Tuning a minibinder against a DUF4351 protein

The target is a DUF4351 domain-containing protein from Cyanophyceae, possibly a single domain of it: MRESVIYQDIRESGKAQGREEGRREEAVSLILRLLNRRLGEISSTLSQQIQELSLEQLETLGEALLDFTSLTDLTTWLSEIET

The starting binder has 74 residues: SPSAAAARARRRRIRALFRQLIDLQDDDGGDDASPRIIDRALDALETFARQAPRSGSPAAFEREFESFKRLLSQ

Predicted structure:
């Protein structure tokens, strides 16, 4: 069944680079929505730190944040990633 | 132990669901995913995260996961 994977790759190769950037921005948006729902409003400093994460890091945060109970959990997580 | 295996499965599924949400927010099919669809998907994701390890049931886990995928497909 390689033909359907190949056609999806062709359609997405030209848009994939623009979508890669857009996917990272969408991941930031989702993370901030989830954090606001769970922890309340996030400071601009924390928001900027989140916006600087790679897509892979954002996906990891998306999994981890569902277990956060406080903003301290977020700041601790971010400090371990940044340093 | 079944509890540890359930936790690993939960983590893998949450990450997979989060990736699907990212992709569907950039969806080509319906101009933009509406804010209501995204909020419902986030509700389902959080419900799934809360319930799956507590139930320990593979059938309940699969049912919540399929419900979530259906929300993402709409």
């Amino acid at each position: 069944m390689r033909e359907s994977v190949i056609y999806q790759d062709i359609r997405e190769s030209g848009k994939a680079q623009g979508r890669e950037e857009g996917r990272r921005e969408e991941a930031v948006s989702l993370i901030l929505r989830l954090l606001n729902r769970r922890l309340g409003e996030i400071s601009s400093t924390l928001s900027q730190q989140i916006q600087e994460l790679s897509l892979e890091q954002l996906e990891t945060l998306g999994e981890a944040l569902l277990d956060f109970t406080s903003l301290t959990d977020l700041t601790t997580w971010l400090s371990e990633i940044e340093t | 132990s079944p509890s540890a295996a359930a936790a690993r499965a939960r983590r893998r599924r949450i990450r997979a669901l989060f990736r699907q949400l990212i992709d569907l927010q950039d969806d080509d099919g319906g101009d933009d995913a509406s804010p209501r669809i995204i909020d419902r998907a986030l509700d389902a994701l959080e419900t799934f995260a809360r319930q799956a390890p507590r139930s320990g049931s593979p059938a309940a886990f699969e049912r919540e996961f399929e419900s979530f995928k259906r929300l993402l497909s709409q």

The site is helical, with a hydrophobic patch formed by the target's Leu30, Ile31, Leu34 and Leu66. Around it lie the basic Arg23, Arg33, Arg37 and Arg38 and the acidic Glu26, Glu59, Glu63 and Asp67, and the binder meets this surface with its first two helices. Nothing here is measured in a laboratory: structures and outcomes alike are computed by a model.

What happens when the starting design takes L21I in its first helix and D43T in its second? The model finds it more likely to bind. The binder's Ile21 rests against the target's Leu30, which the leucine only grazed. Thr43 hydrogen-bonds to the target's Arg37 in place of a salt bridge, and the binder's Glu46 gains a salt bridge with Arg38, though its Phe18 leaves Gly62. Neither substitution can be credited alone, and both are carried forward.

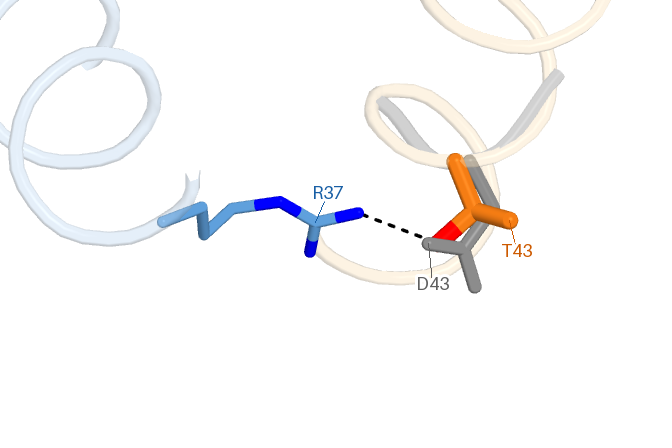
D43T beside the target's Arg37, with the old side chain gray, the new one orange and target residues blue. The close-ups each come from a single predicted structure, whose polar contacts are dashed; the discussion ignores those that don't recur across predictions.

How does L45E, in the second helix, compare with this best design so far? It is far less likely to bind, by the model, which finds no reliable placement for it. The binder's Leu45 lay against the target's Leu66, and a charged carboxylate is probably costly to bury there. Leucine stays.

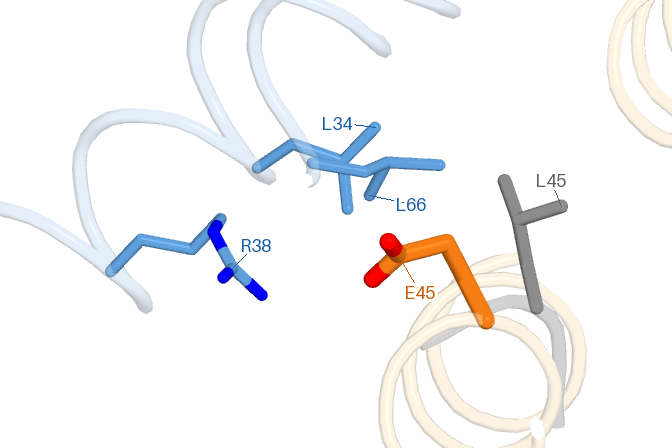
L45E laid onto the earlier pose, with the target's Leu34, Arg38 and Leu66.

What do I22D and D23W do together in the first helix? Binding becomes far less likely in the model, and the pose is uncertain. The binder's Ile22 packed against the target's Arg23, Ala27 and Leu30, while Asp23 paired with Arg23. Putting charge on the hydrophobic contact or removing it from the salt bridge could each be responsible. Both are dropped.

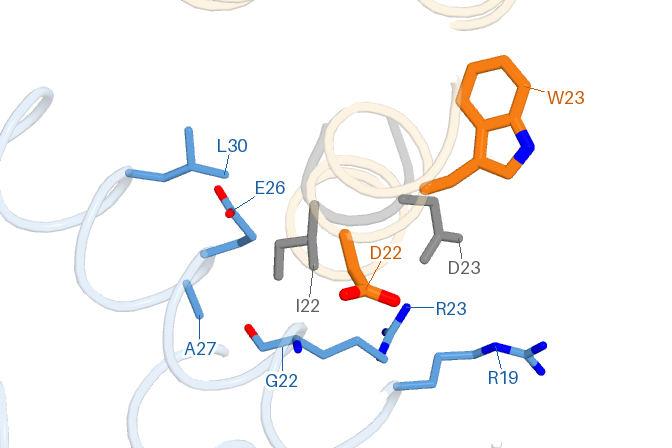
I22D and D23W laid onto the earlier pose, with target residues including Arg23, Ala27 and Leu30.

What about D26W, further along that helix? By the model, the design is about as likely to bind as before. The binder's Asp26 hardly reached the target's Arg19 and Arg23, whereas tryptophan lies against both, and against Gly22 and Glu26. The binder's Phe18 meanwhile loses Ala27. Extra contact with this polar edge apparently adds little, and aspartate stays.

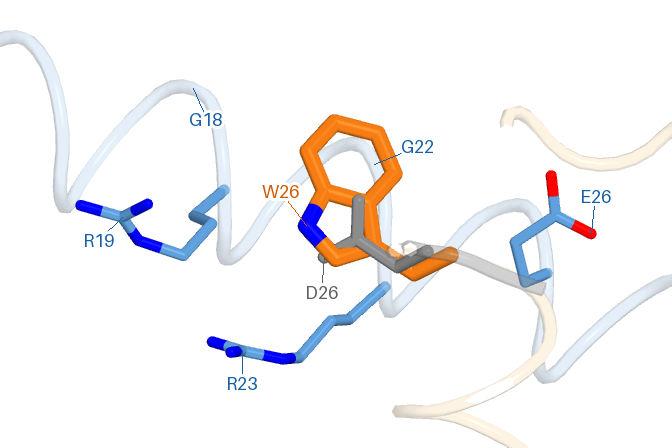
D26W with target residues including Arg19, Gly22, Arg23 and Glu26.

How does the first helix respond to R15Y? The model rates this design far less likely to bind. The binder's Arg15 lay along the target's Glu59 and Glu63, forming a salt bridge with the latter. With tyrosine, the binder adopts a different pose and the ring meets Leu30. The positive charge may help orient the helix, and it is retained.

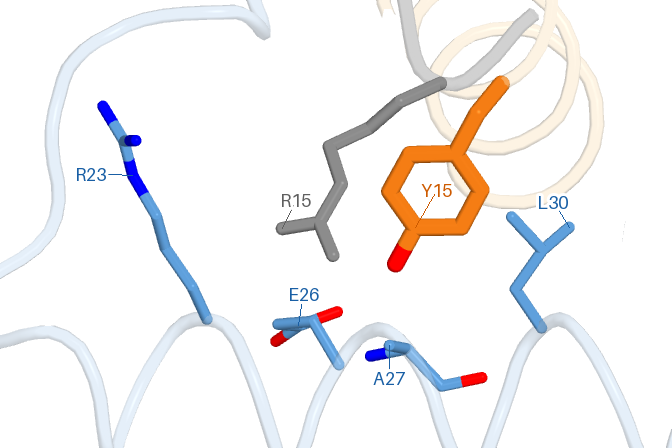
R15Y with the old binder laid onto the new pose, showing the target's Arg23, Glu26, Ala27 and Leu30.

What follows from E46R in the second helix? The result is far less likely to bind, according to the model, and has no dependable pose. The binder's Glu46 touched the target's Leu34 and formed salt bridges with Arg37 and Arg38. Reversing its charge presumably turns attraction into repulsion, so glutamate remains.

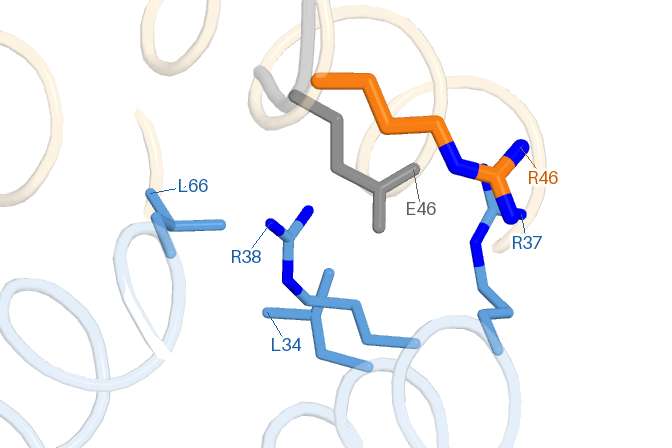
E46R laid onto the earlier pose, with the target's Leu34, Arg37, Arg38 and Leu66.

How do A9L and Q25A fare, both in the first helix? Together they make binding more likely in the model. The binder's residue 9 has no stable target contact before or after. Ala25 gives up glutamine's hydrogen bond to the target's Glu26 but still touches Glu26 and Leu30, and the binder's Phe18 trades Ala27 for Gly62. Alanine may fit more easily or favor the helix, though its effect is not isolated. Both substitutions join the best design so far.

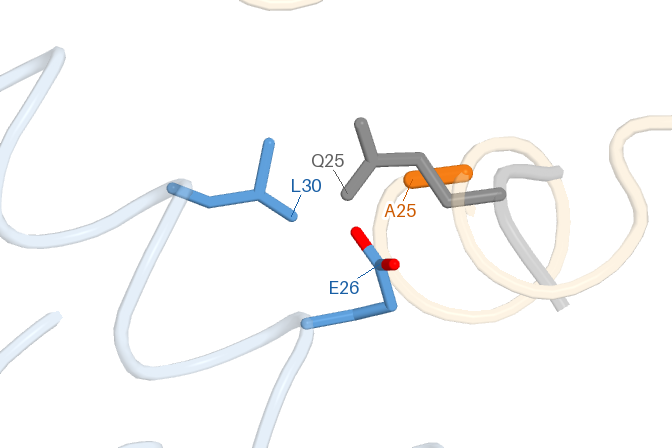
Q25A with the target's Glu26 and Leu30.

What if R15N and L42N put an asparagine in each helix? The model judges binding far less likely and cannot place the binder with confidence. The binder's Arg15 had a hydrogen bond to the target's Thr60 and a salt bridge with Glu63, and its Leu42 covered Leu30, Arg33 and Leu34. Short, neutral and polar, asparagine seems ill suited to either job. Neither is kept.

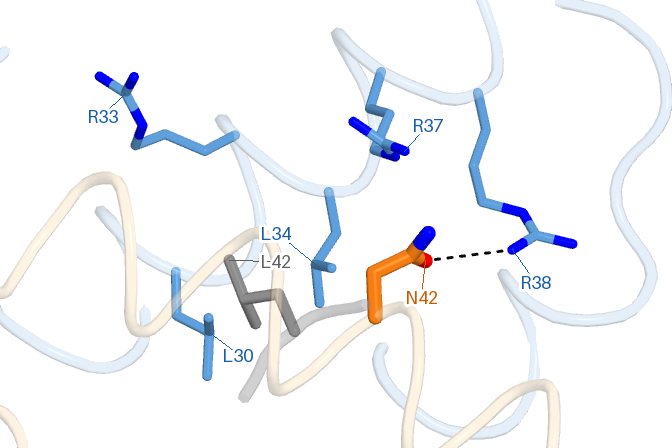
L42N with target residues including Leu30, Arg33 and Leu34.

What does E46R do now that the binder carries Leu9 and Ala25? It is again far less likely to bind, by the model, with no settled pose. The binder's Glu46 was still paired with the target's Arg37 and Arg38, so the same charge conflict is the probable cause. The substitution is discarded.

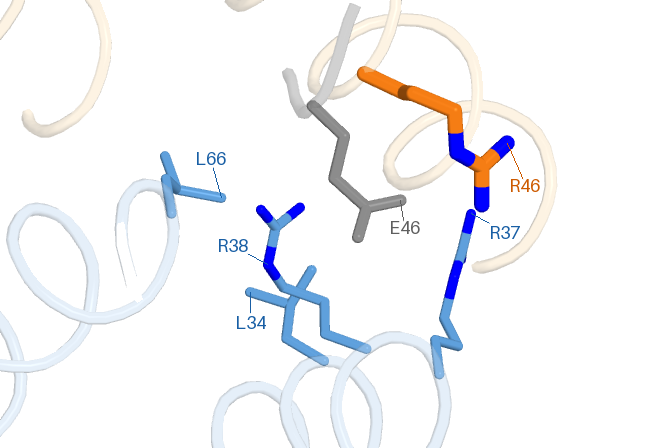
E46R overlaid on the earlier pose, near the target's Leu34, Arg37, Arg38 and Leu66.

What comes of F18L in the first helix with A49D in the second? The modelled chance of binding falls sharply, and no convincing pose emerges. The binder's Phe18 spanned the target's Leu30, Ile31, Leu34, Glu59 and Gly62, while Ala49 touched Leu66. Leucine may underfill the ring's space, and aspartate brings charge to a nonpolar contact. Their effects cannot be separated, and both are dropped.

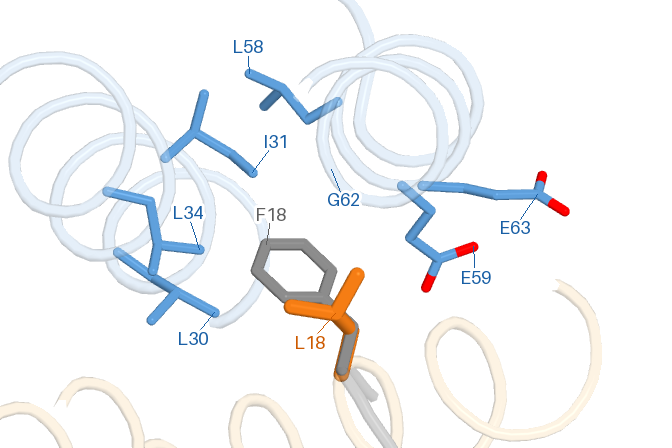
F18L with target residues including Leu30, Ile31, Leu34, Glu59 and Gly62.

How do R19I and L42A, one per helix, turn out? The design is less likely to bind, in the model's view. The binder's Ile19 still touches the target's Glu59 but cannot form arginine's salt bridge. Ala42 keeps Leu34 and meets Arg37, yet loses Leu30 and Arg33. The binder's Ile38 picks up Ser29 and Leu30, but its Glu46 parts from Arg38. Lost charge pairing and thinner packing could both contribute, and neither substitution stays.

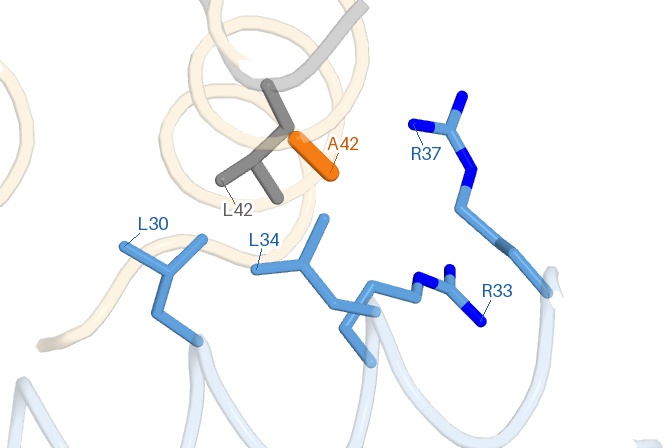
L42A with the target's Leu30, Arg33, Leu34 and Arg37.

What is the effect of A25L alone? The model makes this design less likely to bind. The binder's Ala25 touched the target's Glu26 and Leu30, but leucine keeps only Leu30, while the binder's Ile38 gains Arg33. A larger side chain seems to fit less well at this spot in the first helix, so alanine remains.

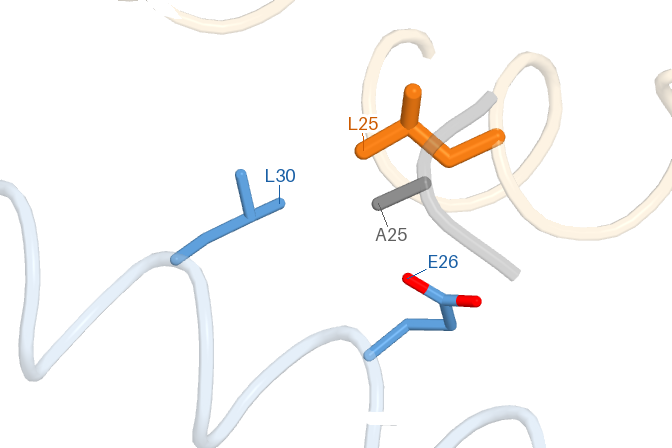
A25L with the target's Glu26 and Leu30.

Where do R10M and I22V, both in the first helix, leave the design? It is less likely to bind, by the model. The binder's Met10 loses arginine's salt bridge to the target's Asp67, whereas Val22 keeps isoleucine's partners, Arg23, Ala27 and Leu30. Elsewhere the binder's Ile14 leaves Leu66, Arg11 pairs with Glu63 and Phe18 gains Ala27. The missing Asp67 bridge is a plausible cause, but valine's smaller size may matter too. Both are set aside.

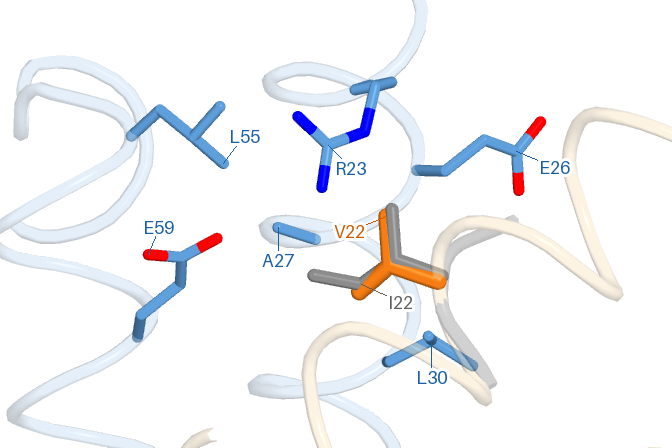
I22V with target residues including Arg23, Ala27 and Leu30.

What about D23L in the first helix with I38W in the second? The model considers binding far less likely. The binder's Leu23 only brushes the target's Arg23, where aspartate made a salt bridge. Trp38 presses on Leu30 and Arg33, which isoleucine scarcely reached, but the binder's Ile22 and Leu42 lose Leu30, and Leu45 moves from Leu66 to Leu34. The large ring may displace its neighbors, compounding the lost charge pair. Neither is retained.

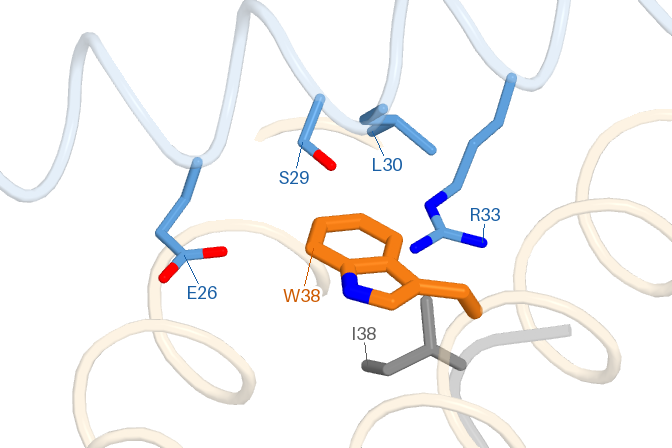
I38W with the target's Glu26, Ser29, Leu30 and Arg33.

How does the binder take I22Q together with E46W? It becomes far less likely to bind in the model, which offers no trustworthy pose. Glutamine makes the first helix more polar where Ile22 met the target's Ala27 and Leu30. In the second, tryptophan cannot replace Glu46's salt bridges to the target's Arg37 and Arg38. Either could explain the decline, and both are dropped.

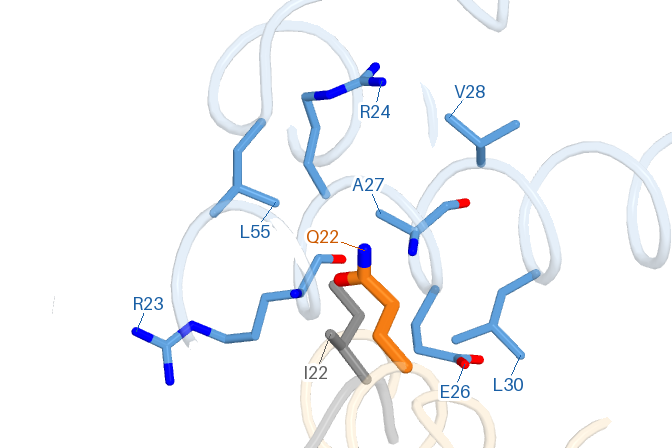
I22Q laid onto the earlier pose, with target residues including Arg23, Ala27 and Leu30.

What happens with D23N and A49L? By the model, binding is far less likely, and the placement is unresolved. Asparagine resembles the binder's Asp23 in shape but lacks the charge that paired with the target's Arg23. In the second helix, leucine adds bulk where Ala49 already touched the target's Leu66 and may crowd it. The pair does not reveal which matters more, and neither stays.

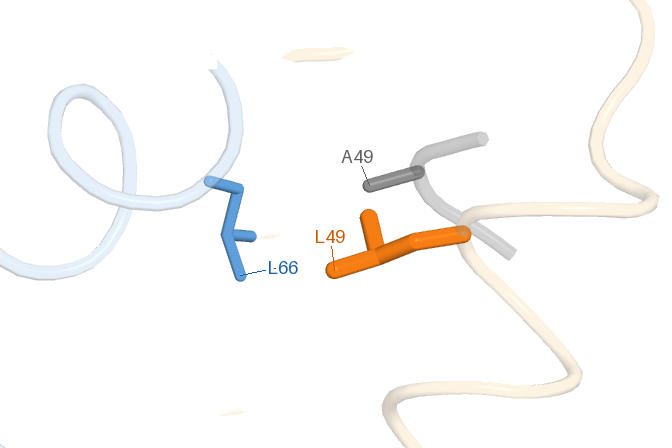
A49L laid onto the earlier pose, beside the target's Leu66.

How do R10Y and A25H, two rings on the first helix, compare? The model finds the design far less likely to bind. The binder's Tyr10 has no lasting target contact, so the bridge to Asp67 is gone. His25 hydrogen-bonds to the target's Glu26 but loses Leu30. That new bond apparently cannot offset the losses, and Arg10 and Ala25 remain.

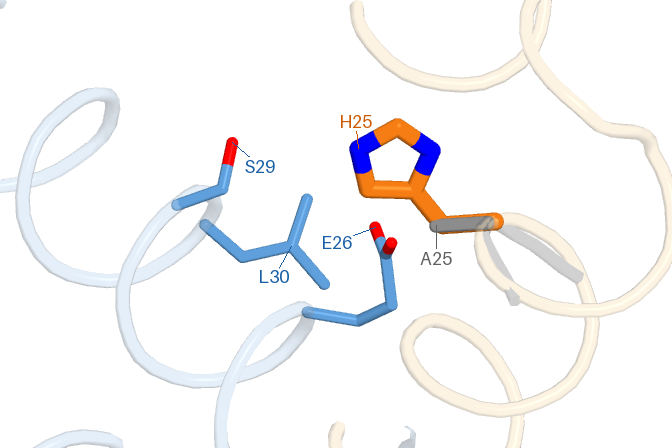
A25H with the target's Glu26, Ser29 and Leu30.

What does D32P do in the loop between the two helices? It makes the design more likely to bind, according to the model. Neither residue has a stable target contact, but the binder's nearby Pro35 gains a backbone hydrogen bond to the target's Arg33. Proline restricts the backbone and may help position the start of the second helix. It becomes part of the best design so far.

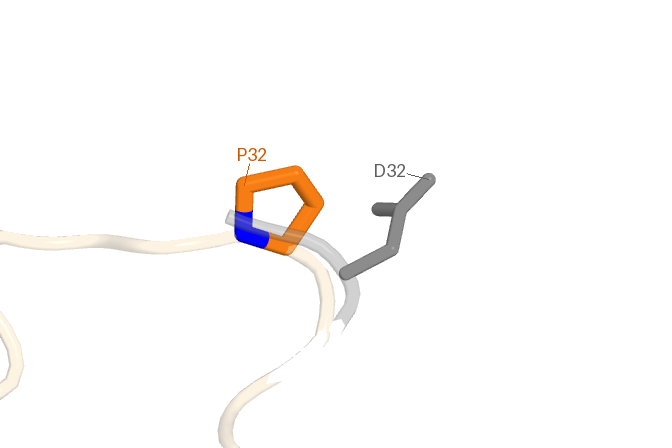
D32P, with no target residue close enough to be drawn.

And what of L45W in the second helix? The model rates it far less likely to bind. Tryptophan keeps leucine's contact with the target's Leu66 and adds Leu34 and Gly62. However, the binder's Arg10 loses Asp67, Ile14 loses Leu66, Ile21 loses Leu30, and Arg50 comes near the like-charged Arg38. The ring seems too bulky to let the first helix sit as before, so leucine stays.

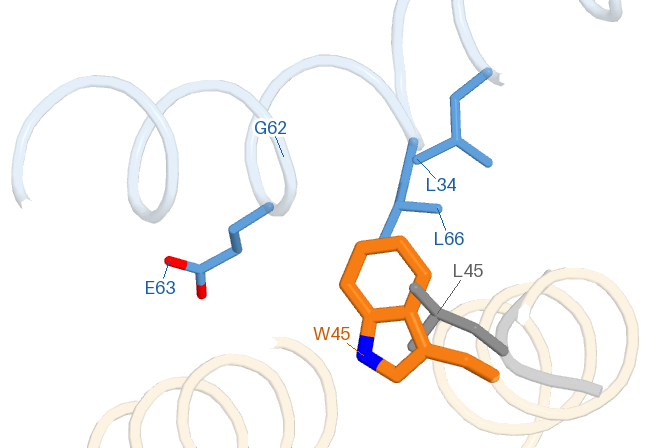
L45W with the target's Leu34, Gly62, Glu63 and Leu66.

The best design overall carries A9L, L21I, Q25A, D32P and D43T. The model is confident in its interface and finds it far more likely to bind than the start: SPSAAAARLRRRRIRALFRQIIDLADDDGGDPASPRIIDRALTALETFARQAPRSGSPAAFEREFESFKRLLSQ

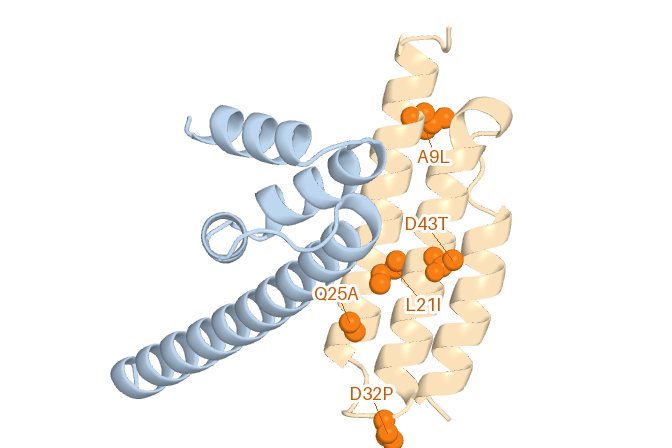
The final complex, with the target pale blue, the binder pale orange and side chains that differ from the start as orange spheres.

The predictions favor a closely fitted hydrophobic center. The binder's Phe18, Ile21, Ile22 and Leu42 gather around the target's Leu30, while Ile14, Leu45 and Ala49 cover Leu66. Position 45 does better with leucine than with either a charge or a large ring. A small side chain suits position 25, and proline at loop position 32 helps without a steady contact of its own.

Around that center, the predictions favor complementary charges. The binder's Arg10, Arg15 and Arg19 meet the target's Asp67, Glu63 and Glu59, respectively. Its Asp23 pairs with Arg23, Asp39 with Arg33 and Arg37, and Glu46 with Arg37 and Arg38, while a neutral threonine serves at position 43. The evidence is clearest for Arg15 and Glu46, each of which is changed alone; the others are changed only in pairs or not at all. The changes to avoid, by these predictions, are removing or reversing those charges, putting polar groups on the leucine patch, and adding bulk that gains local contacts at its neighbors' expense.